# Reading an antibody interface on ribosomal protein bL9

The target, large ribosomal subunit protein bL9 from unclassified Bacteroidota: MKVILKQDIANLGFANDLIEVKSGYARNFLIPQGIAIQGTEQNIKILNEVLKQKSHKAEKIKNDAKAIAASLEAVSLKIGAKTGTSGKIFGSVNAMQIADALKEQANIEIDRKKIVVDGDNIKEVGEFIATVNLHREVKAEIKFEVVGE

The starting antibody Fv: VH: QVQLQESGPGLVKPSETLSLTCTVSGGSMGGSVWSWIRQPPGKGLEWIGYIFFNGVAKYNPSLKSRVTISVDTAKNQFSLNLNSVTAADTAVYYCARGKPLIRTYGGQPGQDDVWGQGTPVTVSS VL: DIVMTQSPLSLPVTPGEPASMSCRSSQSLVDSDGNSDLDWYLQKPGQSPQLLIYLASRRASGVSDRFSGSGSGTNFTLKISRVEAEDVGVYYCMQDLELPITFGPGTKVDIK

The predicted pose of the binder on its target:
């Protein structure tokens, strides 16, 4: 029996997958529990419309992320840190400082959870790069300079 | 690869409860039906019942008043309890995973049918 | 309950020759998609059953193309094109269209 999954099931498939299963499995478990619906010709037409709409939304989200990535890659930030006489810094550079600098210096709001920086290995003034994970397929690099204060 | 192994006592006294456990290794229990089948000595196969991974069970009406099947997905196990046994319940007991998925949307074949090696159970005083 | 019958109950065979056995159900096994929900199992001596054929005619993974299933509705046939010594055992048909799941009584295949 053809069925359309309404939820993700391990070893079976994802929501909106059209699969073929034993008819007893569908009638005794999947359909009565609302896990799947029968893959009738009508339900397959509805499924195809759902997949088309989801594809359009996914493309828009990806393109919006690409636009944000382009804006981030055009930015050059300055992050202040306390320094000794040799140019070595005290403490670390973290994602929150980068997020704050993006807001203050570039007027870009990015969730700090999306920012990846190896801040514990930034030990001196200079130029560095942080990565922003905007989307599964879209990443941006932010240039920043660590300066003495 | 998924593997199934039955375990439990090989000898049960009349009127007592037969309890068996099937341990699943090499994969998860999701998306399948988990079955108990028995075979009396020199005789054919009898379906006892099966359980969906979410705990919904179906039983052979001939045994329904005496049988319970349960699943513990945290331990990757499912079990059989058969109450009030008699000599007629002497059999080899098999656990099995059915082949519920035939193919995916992309045409890939589903998972294979898998059986345990079977465990003999004798009901005797 | 759907009653499954098999014939012959005993089938002596000679290696290298073809063999054929039948299964009959008391009700149609045709599902809503037009498939017949009839499976064939082989239980070799001292072993657990193994799936050979599902949905009347589809070979399970790793099963020799010497095995073929045919039939629809209530009458089904399993054929072995050239019997080998390892084909000895009991062949069961099974329906899973309706609960309870039921098996035929088996066809015992032995070397003559």
């Amino acid at each position: 029996m053809k069925v359309i999954l309404k939820q993700d099931i391990a070893n079976l498939g994802f929501a909106n997958d059209l699969i073929e299963v034993k008819s007893g499995y569908a009638r005794n478990f999947l359909i009565p529990q609302g896990i799947a619906i029968q893959g009738t010709e009508q339900n397959i037409k509805i499924l195809n419309e759902v997949l088309k709409q989801k594809s359009h939304k996914a493309e828009k989200i990806k393109n919006d992320a690409k636009a944000i990535a382009a804006s981030l890659e055009a930015v050059s930030l300055k992050i202040g840190a306390k320094t000794g006489t040799s140019g070595k810094i005290f403490g670390s550079v973290n994602a929150m400082q980068i997020a704050d600098a993006l807001k203050e210096q570039a007027n870009i709001e990015i969730d700090r959870k999306k920012i990846v920086v190896d801040g514990d290995n930034i030990k001196e003034v200079g130029e560095f790069i942080a990565t922003v994970n905007l989307h599964r397929e879209v990443k941006a690099e932010i240039k920043f300079e660590v300066v003495g204060e | 690869q998924v593997q199934l192994q039955e375990s439990g006592p090989g000898l049960v006294k009349p009127s007592e409860t037969l309890s068996l456990t099937c341990t699943v290794s090499g994969g998860s229990m999701g998306g399948s039906v988990w079955s108990w089948i028995r075979q009396p000595p020199g005789k054919g196969l009898e379906w006892i019942g099966y359980i969906f991974f979410n705990g919904v069970a179906k039983y052979n009406p001939s045994l329904k008043s005496r049988v319970t099947i349960s699943v513990d997905t945290a331990k990757n196990q499912f079990s059989l309890n058969l109450n009030s046994v008699t000599a007629a319940d002497t059999a080899v007991y098999y656990c099995a995973r059915g082949k519920p998925l035939i193919r995916t949307y992309g045409g890939q074949p589903g998972q294979d049918d898998v059986w345990g090696q079977g465990t003999p159970v004798t009901v005797s005083s | 309950d759907i009653v499954m019958t098999q014939s012959p109950l005993s089938l002596p065979v000679t290696p290298g020759e073809p063999a054929s056995m039948s299964c009959r159900s008391s009700q149609s096994l045709v599902d809503s998609d037009g498939n017949s929900d009839l499976d064939w199992y082989l239980q070799k001596p001292g072993q657990s059953p193994q799936l050979l054929i599902y949905l009347a005619s589809r070979r399970a993974s790793g099963v020799s193309d010497r095995f073929s299933g045919s039939g629809s509705g209530t009458n089904f046939t399993l054929k072995i094109s050239r019997v080998e010594a390892e084909d000895v055992g009991v062949y069961y048909c099974m329906q899973d269209l309706e609960l309870p799941i039921t098996f035929g009584p088996g066809t015992k295949v032995d070397i003559k």

The site lies near the target's N-terminus and includes a strand around Glu20, the loop residue Lys22, and a helical face bearing Tyr25 and Phe29. Antibody residues are marked heavy or light and numbered sequentially along each chain; all others belong to the target. All structures and outcomes here are computed, with no affinity measurements behind them.

## 1. Four scattered positions

What follows from heavy p.Phe52Asp/p.Ile102Val/p.Gln111Asp with light p.Ile101Phe? Heavy Phe52 packs against target Tyr25, Phe29, Gln33 and Ile35, and heavy Ile102 lies along Glu20 to Lys22. Heavy Gln111 grazes Asn11, while light Ile101 has no lasting contact.

The predicted loss is large, and no reliable pose emerges. Placing a charge against aromatic rings may contribute, but the four mutations cannot be separated.

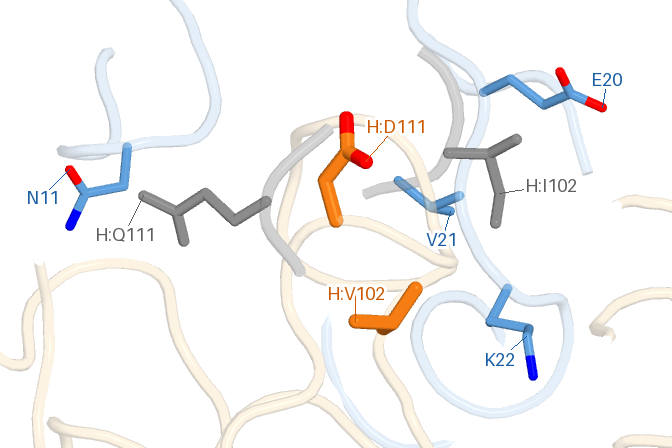
Heavy p.Ile102Val/p.Gln111Asp near target Asn11 and Glu20 to Lys22, with old side chains gray, new ones orange and target residues blue. These views use one predicted model apiece and draw its polar contacts as dashes; the description keeps to bonds found in a majority of the models.

## 2. Heavy 53

Heavy Phe53 rests on target Ile9. How does heavy p.Phe53Trp fare?

It ranks better and becomes the running best. Tryptophan keeps Ile9 and also reaches Tyr25 and Phe29, although heavy Val33 and Tyr50 give up their Phe29 contacts. The larger ring probably spans this hydrophobic patch more fully.

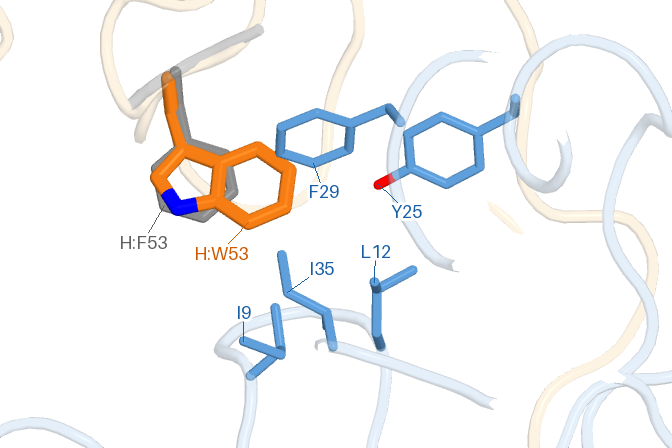
Heavy p.Phe53Trp with target Ile9, Tyr25 and Phe29.

## 3. Three loops together

What about heavy p.Gly30Ser/p.Val33Pro/p.Pro100Val with light p.Asp31Phe? Heavy Gly30 makes a backbone hydrogen bond to target Asn11. Heavy Val33 and Pro100 touch Tyr25, the latter also pairing backbones with Lys22. Light Asp31 hydrogen-bonds to Ser23.

The predicted effect is positive, and all four are carried forward. Heavy Ser30 adds contact with Ala10, heavy Val100 preserves its predecessor's contacts, and heavy Pro33 only brushes Tyr25. Light Phe31 lies against Met1, Ser23 and Arg27. Broader packing may outweigh the lost hydrogen bonds, though no single mutation can take the credit.

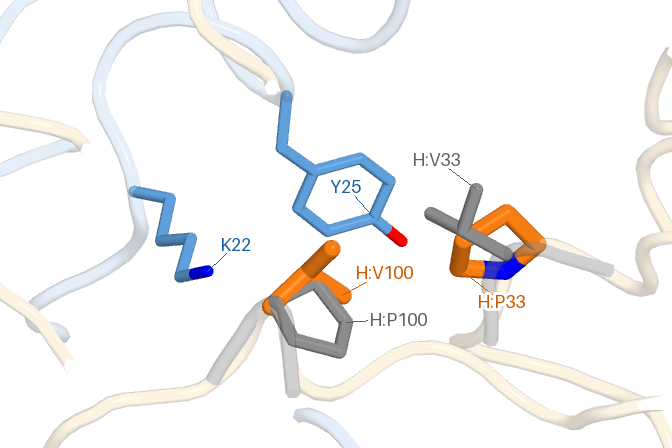
Heavy p.Val33Pro/p.Pro100Val with target Lys22 and Tyr25.

## 4. Light 96 and 99

Light Asp96 forms a salt bridge with target Lys22, and light Leu99 touches Asn28. What does light p.Asp96Gln/p.Leu99Gln do?

This variant ranks far worse. The antibody adopts another pose, in which neither glutamine holds a contact. Losing the charge that complements Lys22 is a plausible cause, although both positions change.

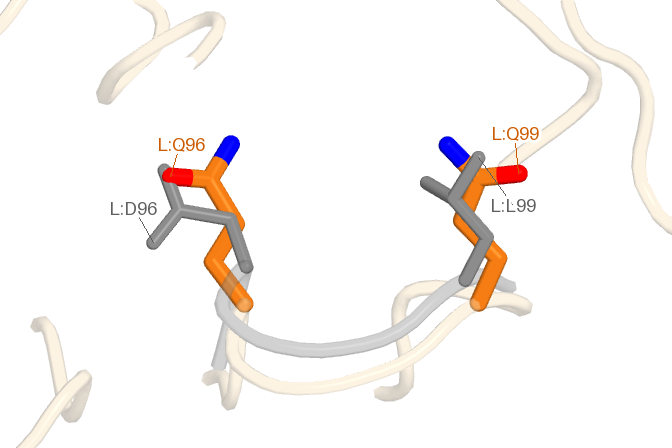
Close-up of light p.Asp96Gln/p.Leu99Gln.

## 5. Heavy 31

How does heavy p.Gly31Val affect a position whose backbone hydrogen-bonds to target Tyr25?

The result is a predicted loss. Valine keeps that bond and adds packing on Asn11 and Leu12. However, heavy Ser28 and Ser30 trade their backbone bonds to Asn11 for side-chain ones, and heavy Asn54 loses its bond to Gln33. A branched residue may distort a loop that glycine accommodates easily.

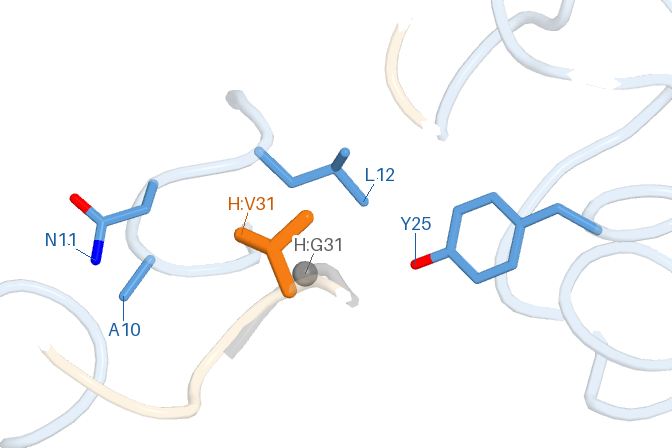
Heavy p.Gly31Val with target Asn11, Leu12 and Tyr25.

## 6. Heavy 52

Heavy Phe52 now sits against target Tyr25 and Phe29. What comes of heavy p.Phe52Pro?

It is far inferior by the score. The pose changes, and proline finds no stable partner. The mutation removes an aromatic ring and constrains the backbone, either of which could unseat the loop.

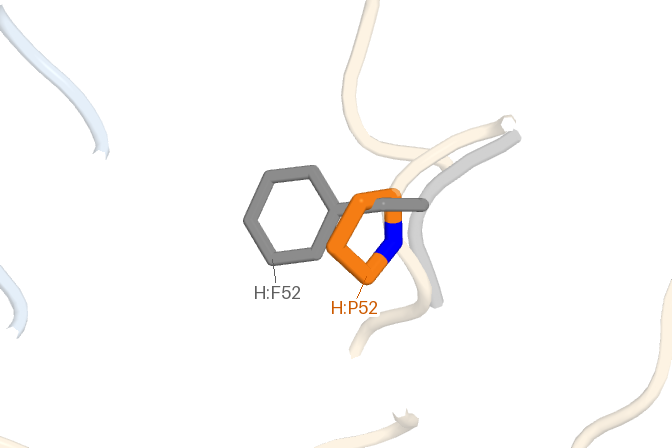
Close-up of heavy p.Phe52Pro.

## 7. Around the target helix

Where does heavy p.Tyr50Val with light p.Tyr54Thr/p.Leu97Phe/p.Leu99Ile rank? Heavy Tyr50 grazes target Asn28, and light Tyr54 grazes Lys22. Light Leu97 touches Ser23 and makes backbone bonds to Arg27 and Asn28, while light Leu99 rests on Asn28.

It ranks about level, so the running best stands. Heavy Val50 makes no lasting contact, and light Thr54 hydrogen-bonds to Lys22. Light Phe97 packs and bonds with Arg27, and light Ile99 still meets Asn28. Small gains and losses may cancel.

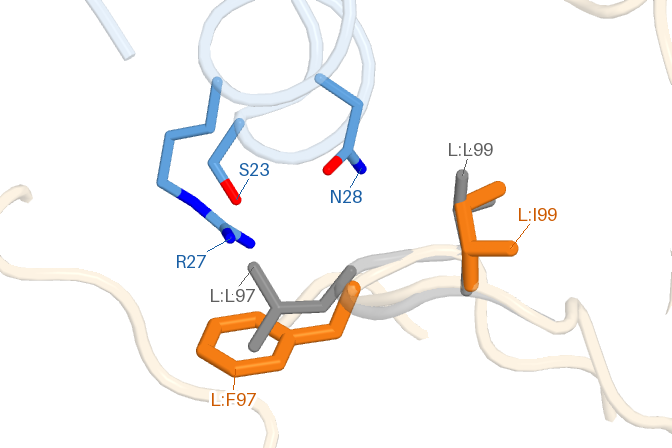
Light p.Leu97Phe/p.Leu99Ile with target Ser23, Arg27 and Asn28.

## 8. Heavy 101 and 103

Heavy Leu101 contacts target Leu12 and Ile19, while heavy Arg103 now pairs only its backbone with Glu20. What is the effect of heavy p.Leu101Ile/p.Arg103Ala?

The pair brings a predicted gain and enters the running best. Heavy Ile101 retains only Leu12, heavy Ala103 keeps the backbone bond, and heavy Pro33 settles onto Tyr25. The arginine side chain appears dispensable, but these contacts do not clearly explain the gain.

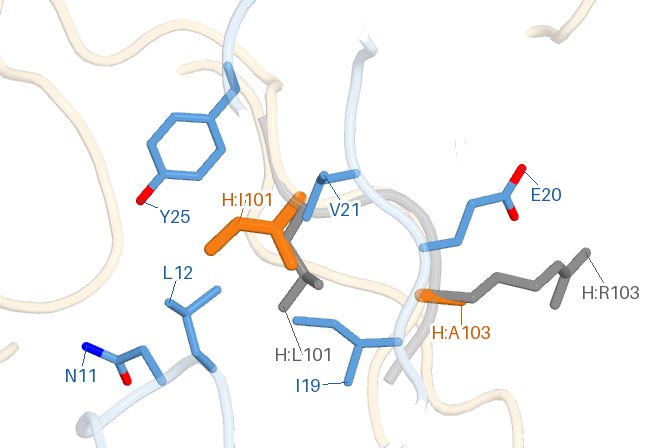
Heavy p.Leu101Ile/p.Arg103Ala with target Leu12, Ile19 and Glu20.

## 9. Three rings and a lysine

What happens with heavy p.Phe52Asp/p.Trp53Tyr/p.Lys99Arg and light p.Phe31Asp? Heavy Phe52 and Trp53 together cover target Ile9, Tyr25 and Phe29. Heavy Lys99 skims Lys22, and light Phe31 meets Met1, Ser23 and Arg27.

The predicted effect is negative. Heavy Asp52 touches Phe29 and hydrogen-bonds to Gln33 but loses Tyr25. Heavy Tyr53 and Arg99 make only glancing contacts, and light Asp31 engages just Ser23. The new polar bonds apparently fail to replace the lost ring packing.

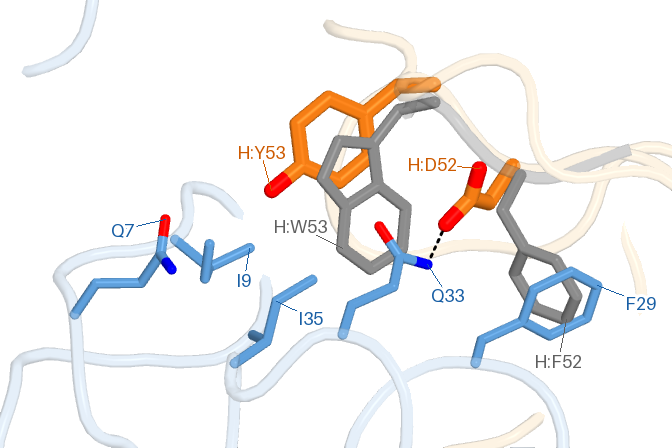
Heavy p.Phe52Asp/p.Trp53Tyr with target Ile9, Phe29, Gln33 and Ile35.

## 10. Heavy 54 and 102

Heavy Asn54 touches target Phe29 and hydrogen-bonds to Gln33. Heavy Ile102 pairs backbones with Glu20 and packs on it and Val21. How does heavy p.Asn54Tyr/p.Ile102His compare?

It ranks far worse, and its placement is too uncertain to read contacts. Either ring might crowd a close fit.

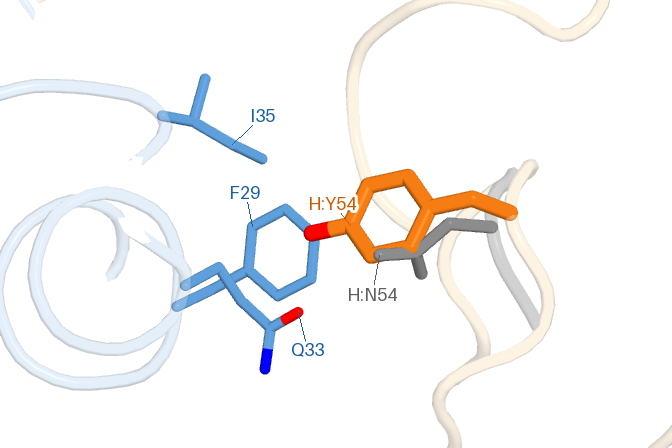
Heavy p.Asn54Tyr with target Phe29, Gln33 and Ile35.

## 11. Two positions in each chain

What does heavy p.Ser30His/p.Pro33Tyr with light p.Leu97Glu/p.Glu98Tyr yield? Heavy Ser30 meets target Ala10 and Asn11, and heavy Pro33 meets Tyr25. Light Leu97 contacts Ser23, Arg27 and Asn28, while light Glu98 forms a salt bridge with Arg27.

A large predicted loss follows, with no dependable pose. Added bulk in the heavy loop or removal of the light-chain salt bridge could be responsible.

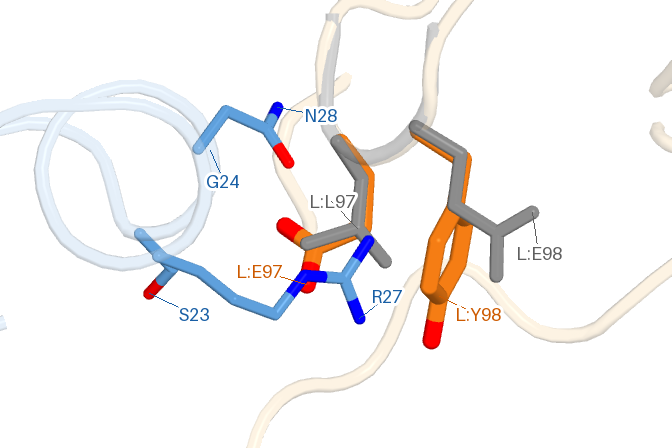
Light p.Leu97Glu/p.Glu98Tyr with target Ser23, Arg27 and Asn28.

## 12. Light 39

Light Asp39 also forms a salt bridge with target Lys22. What results from light p.Asp39Trp?

The variant is far inferior by the score. Tryptophan packs against the lysine but offers no countercharge. Because this mutation stands alone, it suggests that the ion pair is worth more here than a large contact surface.

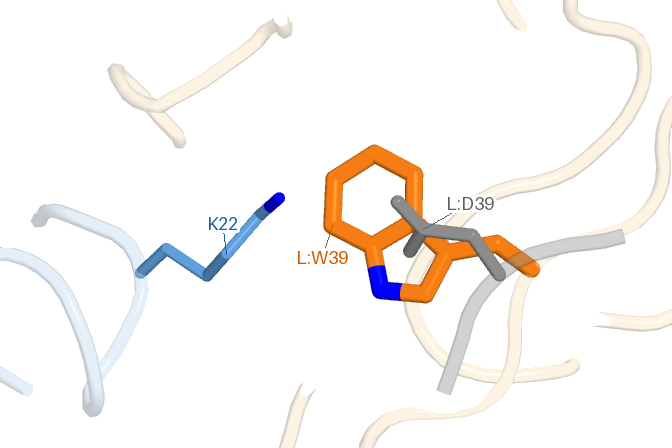
Light p.Asp39Trp with target Lys22.

## 13. Strand and rim

How does heavy p.Ala103Leu/p.Tyr105Leu with light p.Ser32Gly/p.Glu98Asp perform? Heavy Ala103 pairs backbones with target Glu20, and heavy Tyr105 rests on Asp17. Light Ser32 hydrogen-bonds to Gln38, and light Glu98 pairs with Arg27.

The predicted effect is neutral, leaving the running best in place. Both leucines keep the earlier contacts and light Asp98 preserves the salt bridge, while light Gly32 only skims Gln38. Keeping the backbone bond and the charge probably suffices.

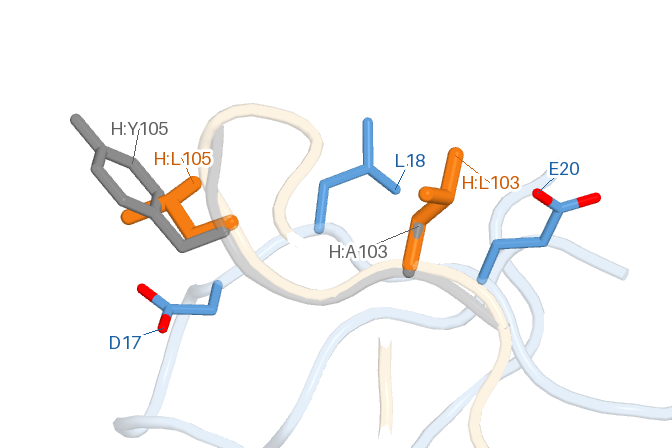
Heavy p.Ala103Leu/p.Tyr105Leu with target Asp17, Leu18 and Glu20.

## 14. Light 96

Light Asp96 both packs against target Lys22 and offsets its charge. What does light p.Asp96Gly do?

The predicted effect is strongly negative. The pose shifts, and glycine merely brushes Gly24. As with glutamine in variant 4, the acid is gone, supporting the inference that this salt bridge helps position the antibody.

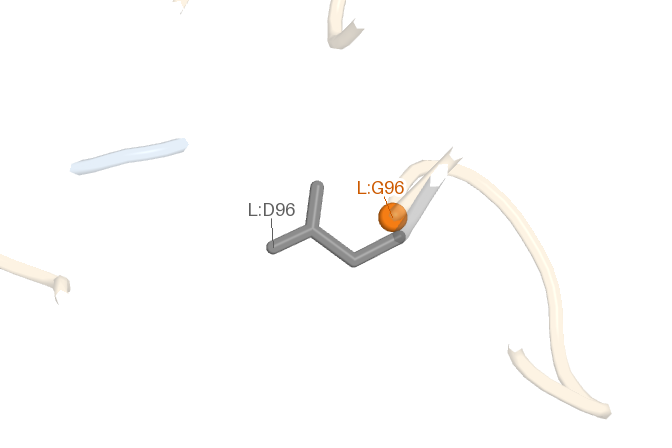
Close-up of light p.Asp96Gly.

## 15. Heavy 105 and light 32

Heavy Tyr105 touches target Asp17, and light Ser32 bonds to Gln38. Where does heavy p.Tyr105His with light p.Ser32Asn land?

It ranks about the same and is not adopted. Histidine keeps Asp17, while asparagine grazes Met1, Ser23 and Gln38. As in variant 13, both positions seem tolerant.

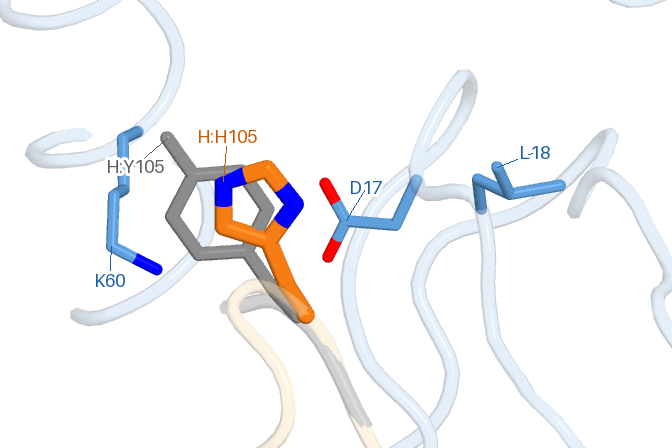
Heavy p.Tyr105His with target Asp17, Leu18 and Lys60.

## The resulting design

Variant 8 is the overall best, ranking far better than the start with a confidently predicted interface. It carries heavy p.Gly30Ser/p.Val33Pro/p.Phe53Trp/p.Pro100Val/p.Leu101Ile/p.Arg103Ala and light p.Asp31Phe.

Its sequence: VH: QVQLQESGPGLVKPSETLSLTCTVSGGSMSGSPWSWIRQPPGKGLEWIGYIFWNGVAKYNPSLKSRVTISVDTAKNQFSLNLNSVTAADTAVYYCARGKVIIATYGGQPGQDDVWGQGTPVTVSS VL: DIVMTQSPLSLPVTPGEPASMSCRSSQSLVFSDGNSDLDWYLQKPGQSPQLLIYLASRRASGVSDRFSGSGSGTNFTLKISRVEAEDVGVYYCMQDLELPITFGPGTKVDIK

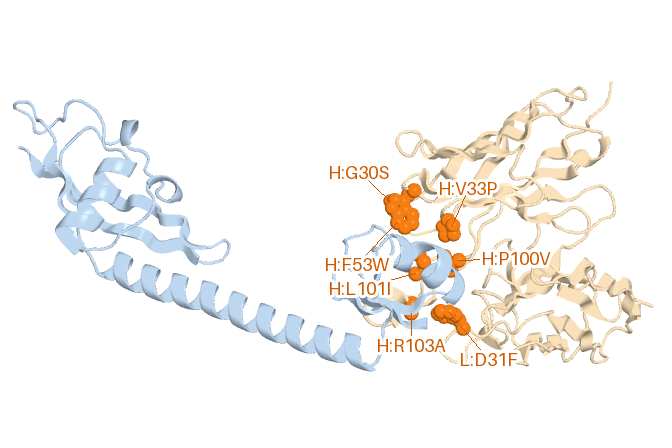
The final complex, with the target pale blue, the antibody pale orange and side chains that differ from the start as orange spheres.

## What this target wants

The predictions favor two acids, light Asp39 and Asp96, around target Lys22. They also favor large aromatics, heavy Phe52 and Trp53, over the patch formed by Ile9, Tyr25 and Phe29. Single mutations support all four choices.

Heavy Val100, Ile102 and Ala103 pair backbones with target Glu20 and Lys22. Heavy 103 accepts alanine or leucine, whereas heavy 102 is safest left as isoleucine. Evidence from combined mutations also favors light Phe31 against Met1, Ser23 and Arg27, and an acid at light 98 facing Arg27. Heavy 105 and light 32 allow more freedom.

The models argue against removing either acid beside Lys22, giving up the ring at heavy 52, or replacing heavy Gly31 with a branched residue. Extra contacts appear to help only when the existing charge pairs and backbone geometry survive.